Target, a DUF2218 domain-containing protein from Terasakiella pusilla: MIGCHAIVKTEQASKYLQQLCKHFSHKIEVEYTPTAGLIKFPPAFCELKATPDSLTFYFETESTENQKVYQDVLESHLVRFAHKETLSFVWKEGAV

Starting minibinder: SQAERNTREIWRRAQRALRKHEREFERKYRKLFREYLAGGIPNEREFRRKVREAEREMWRKFRDDLREILKEFLN

Here is the predicted structure of the unmutated complex.
């Protein structure tokens, strides 16, 4: 498995984490609290962590070619919820 | 639950797609290796280059299948 992560600066991190996790929980296996989440995107998974000023995403995937698939899914869904601000995603290899 | 069923189905379809492309890559690898041994590929560096190209193609094809599988369940 190959890791990648993004740290998104926002003061709405917990709100976005919960909205995103709630949305996916209707469709696939998800566990979450206000500050931590785990979304199972088989064969990968995504970990989320929220602090007062950041939302962190971590994926483990089977190949670098597949990272973009999951990144696109995540970004497109989060954009649906983040109406009032523009979020910046900078994806980096490895763990945070 | 529906979420659990969906997760298992995505997993099952992804595994099937990956195995299909792995078998295709294995066939291409064996063909390339036979060509190399027969002198149809001039050197080891060129052979390794062709194998790397075939492997990237396998992952690209799996990526495309995975994108379609996820689109079906996650829209």
């Amino acid at each position: 498995m190959i890791g990648c992560h993004a740290i998104v600066k926002t003061e709405q991190a917990s709100k976005y984490l919960q909205q995103l996790c709630k949305h996916f929980s209707h469709k696939i296996e998800v566990e979450y609290t206000p500050t931590a989440g785990l979304i199972k995107f088989p064969p990968a998974f995504c970990e989320l962590k929220a602090t007062p000023d950041s939302l962190t995403f971590y994926f483990e995937t089977e190949s670098t070619e597949n990272q973009k698939v999951y990144q696109d899914v995540l970004e497109s869904h989060l954009v649906r919820f983040a109406h009032k601000e523009t979020l910046s995603f900078v994806w980096k290899e490895g763990a945070v | 639950s529906q979420a659990e069923r969906n997760t298992r189905e995505i997993w099952r379809r992804a595994q099937r797609a990956l195995r299909k492309h792995e078998r295709e890559f294995e066939r291409k690898y064996r063909k390339l290796f036979r060509e190399y041994l027969a002198g149809g590929i001039p050197n080891e560096r060129e052979f390794r280059r062709k194998v790397r190209e075939a492997e990237r193609e396998m992952w690209r094809k799996f990526r495309d299948d995975l994108r379609e599988i996820l689109k079906e369940f996650l829209n």

All structures and changes in binding described here were computed, not measured.

## Variant 1

Together, W11E, R13Q and F62E improved predicted binding. On the binder's first helix, W11 had rested against target P42 and P43, whereas E11 kept only P42; position 13 had no steady contact either way. On the second helix, F62 had packed against target E62 and N66, while its replacement just grazed N66. Binder L66 gained contact with target V69. Neither aromatic ring seemed essential, but no single mutation could be credited. All three entered the baseline.

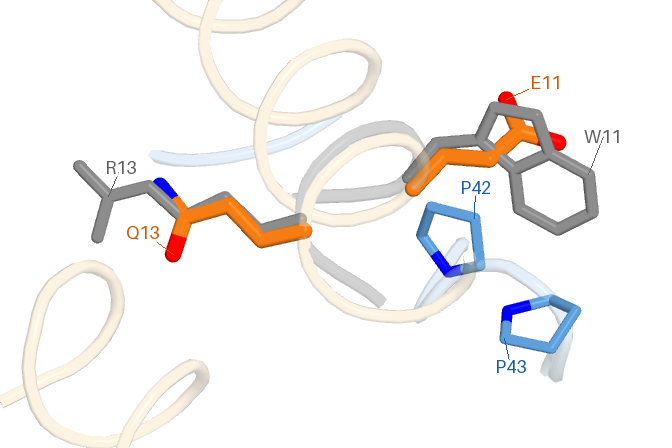
W11E and R13Q with target P42 and P43; in close-ups, old side chains are gray, new ones orange and target residues blue. In every panel, a dashed line is a polar contact in that particular model; the discussion ignores those that don't recur across predictions.

## Variant 2

L74F was computed to be highly unfavorable. In the binder's C-terminal loop, L74 had nestled among target F24, K27, I28 and F41, its backbone hydrogen-bonded to H77. With phenylalanine, the model could not place the binder reliably. This largely hydrophobic pocket probably suited a branched leucine better than a larger, rigid ring.

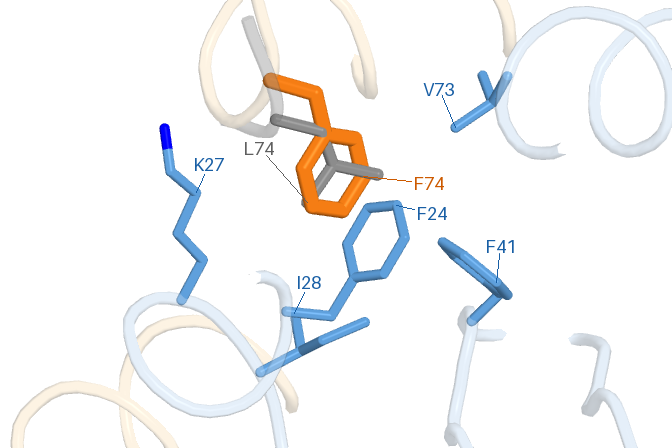
L74F with target F24, K27, I28, F41 and V73.

## Variant 3

The combination I10V, A14F and F73S scored below the baseline. Binder V10 packed against target P42, which I10 had only brushed, and F14 reached P43 and E62, where alanine had made no steady contact. Position 73 still skimmed target K27. However, binder R63 lost target E65, and binder E4 sat near the like-charged target E29. Those changes may have outweighed the added packing.

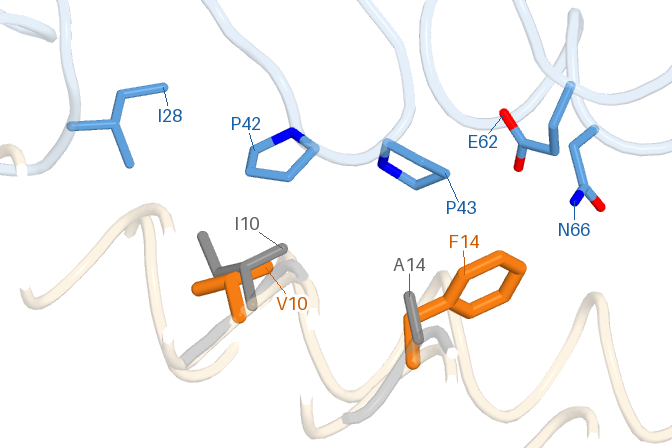
A14F and I10V with target I28, P42, P43, E62 and N66.

## Variant 4

N6Q sharply reduced predicted binding. N6, on the binder's first helix, had hydrogen-bonded to the backbone of target K27, and the variant had no dependable pose. Glutamine offers the same amide one carbon farther out, suggesting that this bond needed a precise reach.

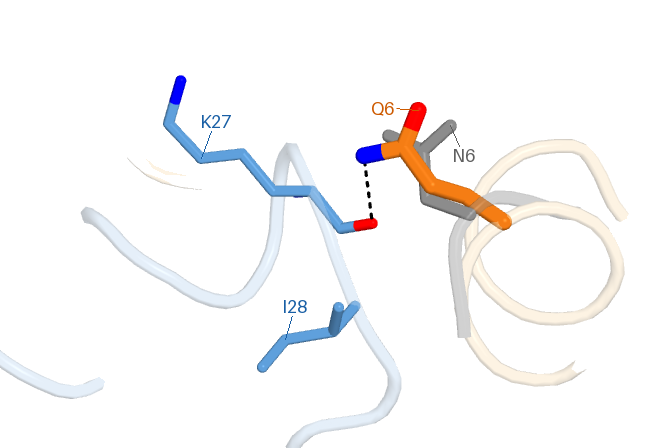
N6Q with target K27 and I28.

## Variant 5

With A14M, predicted binding was essentially unchanged. The longer methionine lightly touched target E62 and N66, which alanine had not engaged. A flexible, nonpolar chain glancing off polar residues apparently added little, and the baseline kept A14.

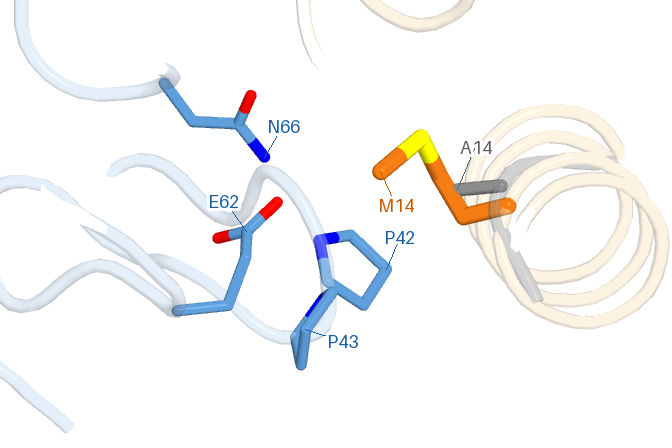
A14M with target P42, P43, E62 and N66.

## Variant 6

I10T made the design far less likely to bind, by the model. Binder I10 had only brushed target I28 and P42, yet threonine left the docking uncertain. The similarly shaped valine had held a pose in variant 3, so the likelier problem was a hydroxyl beside these nonpolar residues.

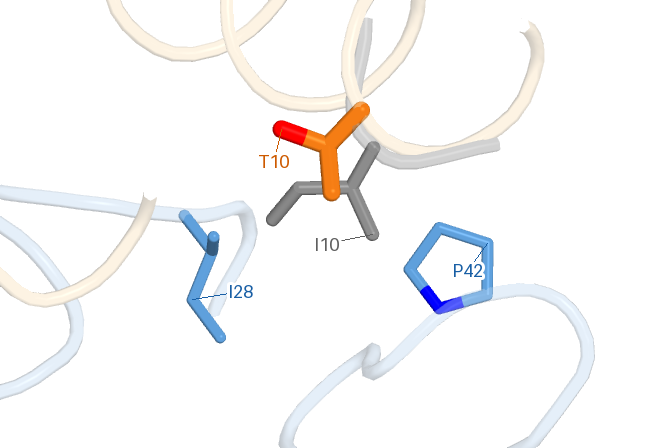
I10T, with the variant laid onto the earlier design's pose, beside target I28 and P42.

## Variant 7

L66I scored about level with the baseline. Leucine, on the binder's second helix, had packed against target N66, V69 and Y70; isoleucine retained V69 and Y70. Either isomer seemed able to cover this patch, and L66 stayed.

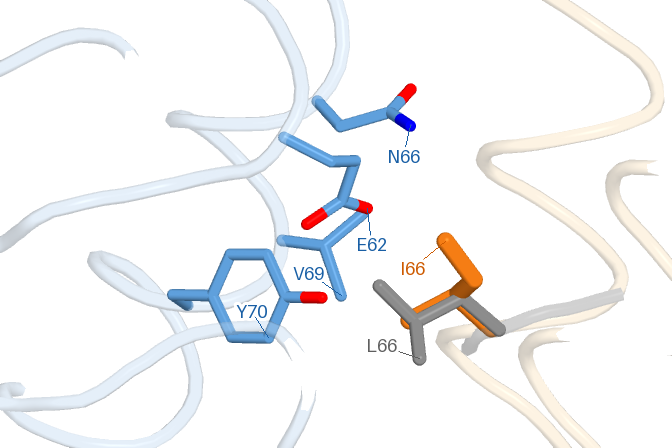
L66I with target E62, N66, V69 and Y70.

## Variant 8

Q2F, T7R and R63Q were jointly expected to hurt badly. Binder Q2 had skimmed target K27, T7 had hydrogen-bonded to the E29 backbone while packing against E29 and P42, and R63 had lain against E65 and V69. No convincing complex emerged, and this variant alone could not show which mutation was responsible.

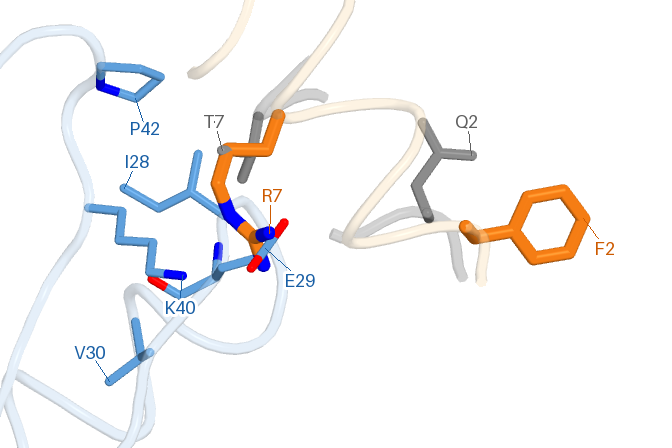
T7R and Q2F, with the variant laid onto the earlier design's pose, beside target I28, E29, V30, K40 and P42.

## Variant 9

T7R by itself also scored far below the baseline. Again the binder could not be placed with confidence, so this mutation was enough to account for the previous result. Arginine might seem a natural partner for target E29, but threonine's hydrogen bond had been to the backbone. A long, charged chain probably could not reproduce that close fit beside P42.

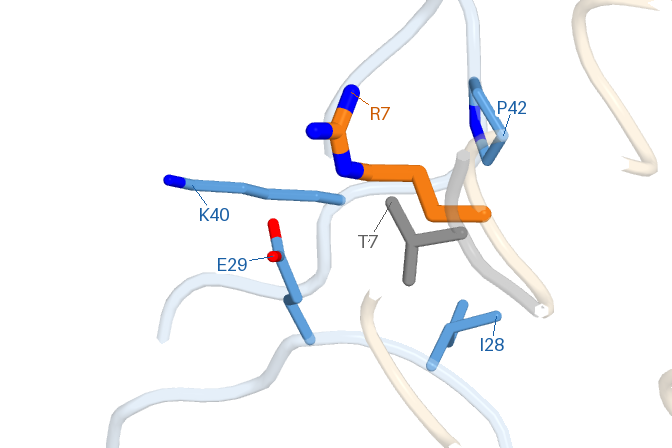
T7R with target I28, E29, K40 and P42.

## Variant 10

Predicted binding fell steeply with E4P, E11K and F73L. Binder E4 had packed against target E29 and E11 against P42, while F73 had grazed K27. The variant gave no trustworthy pose. Proline may have disturbed the first helix, or the charge reversal at position 11 may have mattered, but the effects could not be separated.

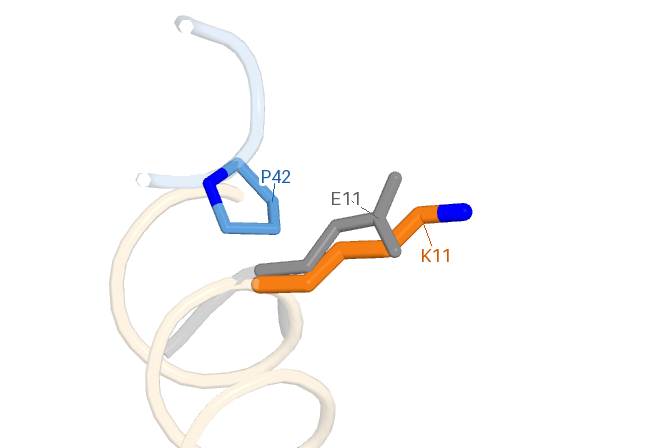
E11K with target P42.

## Variant 11

R67M was computed to be unfavorable. On the binder's second helix, both arginine and methionine packed against target V69, so the contacts did not explain the loss. Arginine's charge may have helped near target D72, although no salt bridge was seen.

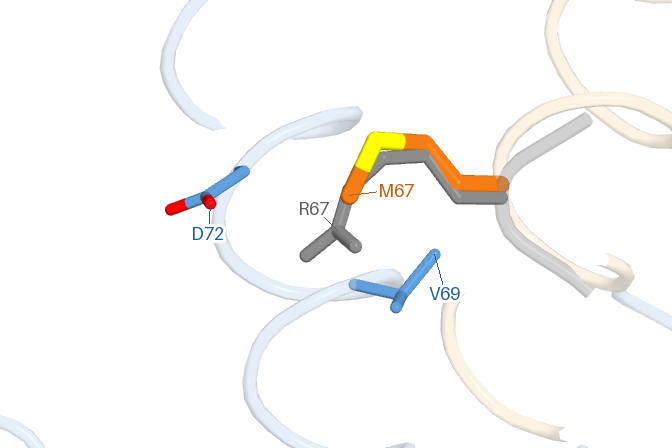
R67M with target V69 and D72.

## Variant 12

R63Q alone made the design more likely to bind, by the model. Binder R63 had packed against target E65 and V69; glutamine kept V69 and formed a hydrogen bond to the E65 backbone. The shorter amide seemed better placed for that bond, a benefit presumably masked by T7R in variant 8. Q63 joined the baseline.

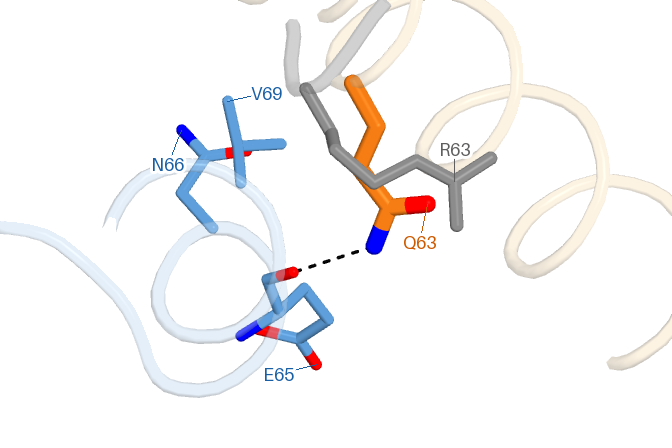
R63Q with target E65, N66 and V69.

## Variant 13

Q2L, N6S and L70H together were expected to hurt greatly. Binder Q2 had lightly touched target K27, N6 had bonded to its backbone, and L70 had packed against target Y70. The resulting pose was unreliable. Serine may have been too short for the bond, or histidine too polar for the hydrophobic contact; neither was tested alone.

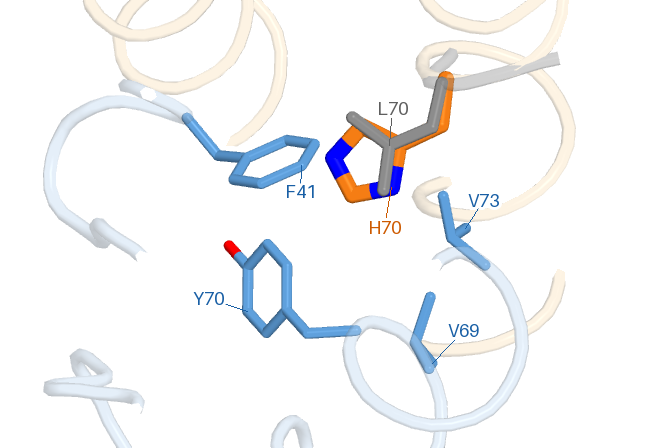
L70H, with the variant laid onto the earlier design's pose, beside target F41, V69, Y70 and V73.

## Variant 14

N75P improved predicted binding. The binder's C-terminal asparagine had only grazed target K27 and R80, whereas the backbone of P75 hydrogen-bonded to H77 and R80. Proline restricts backbone rotation and may have held the terminus in position to accept these bonds. Elsewhere, binder L18 gained packing against target E62, while binder L66 lost V69 and Y70. P75 was carried forward.

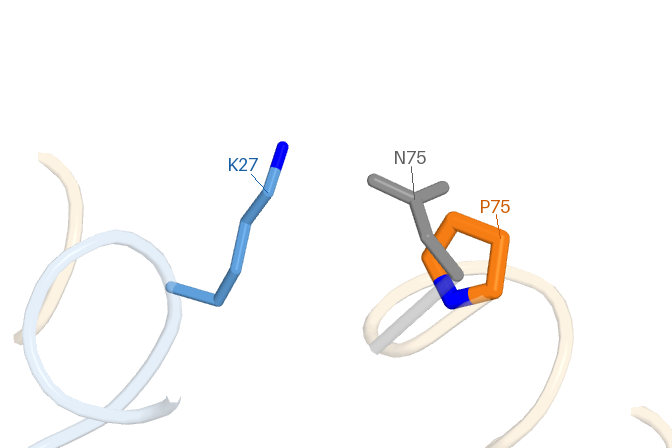
N75P with target K27.

## Variant 15

W59F, F73L and L74Y scored far below the baseline. Binder F59 kept tryptophan's contact with target E65 and added S63, but the binder's tail rearranged. L73 took over the pocket and H77 bond previously held by L74, while Y74 moved to target V69, D72 and V73. Binder P75 lost its hydrogen bonds, and L70 lost target V73. As in variant 2, the pocket appeared to prefer leucine to an aromatic ring, though the loss could not be pinned on one mutation.

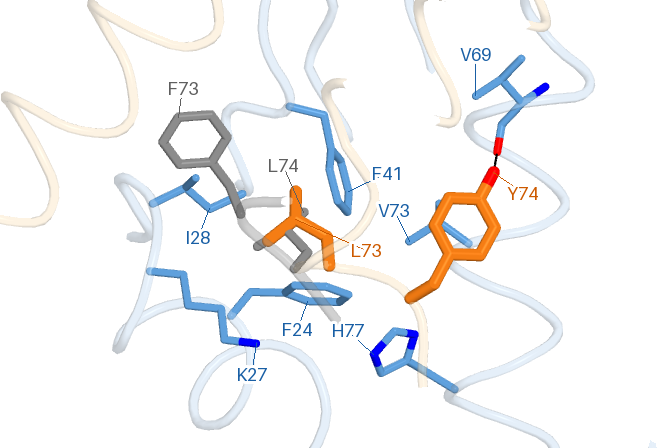
L74Y and F73L, with the old binder laid onto the new pose, beside target F24, K27, I28, F41, V69, V73 and H77.

## Variant 16

E11A reduced predicted binding. Alanine still touched target P42, but binder I10 lost its packing there, and binder E62 lost a hydrogen bond it had by then formed with target N66. Glutamate may have helped seat the binder indirectly, so E11 stayed.

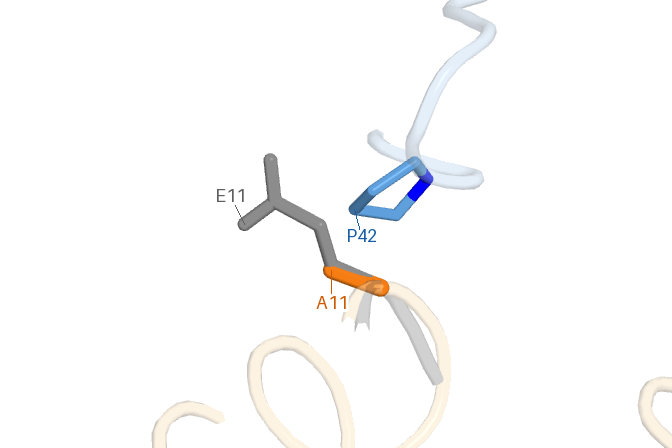
E11A with target P42.

## The resulting design

The best design was variant 14, carrying W11E, R13Q, F62E, R63Q and N75P. It scored far above the start, with a confidently modelled interface.

Final sequence: SQAERNTREIERQAQRALRKHEREFERKYRKLFREYLAGGIPNEREFRRKVREAEREMWRKEQDDLREILKEFLP

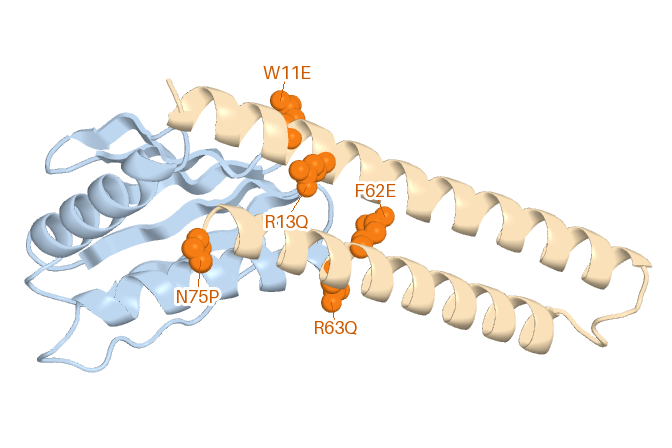
The final complex, with the target pale blue, the binder pale orange and side chains that differ from the start as orange spheres.

## What the target wants

The predictions favored leucine at binder position 74, filling the pocket of target F24, K27, I28 and F41, followed by P75 bonding through its backbone to H77 and R80. On the binder's first helix, they favored short polar side chains, N6 and T7, against the backbone of target K27 and E29, with nonpolar I10 and E11 beside target P42.

On the binder's second helix, Q63 was preferred for bonding to the target E65 backbone, and R67 beside target V69. Binder position 66 accepted leucine or isoleucine, while L70 covered target Y70 and V73 and binder E62 bonded to target N66.

The model argued against aromatic rings at binder position 74, longer side chains at 6 or 7, a polar residue at 10, alanine at 11 and methionine at 67. Extra bulk at 14 brought no predicted gain. Both single mutations that were expected to help added hydrogen bonds involving a backbone.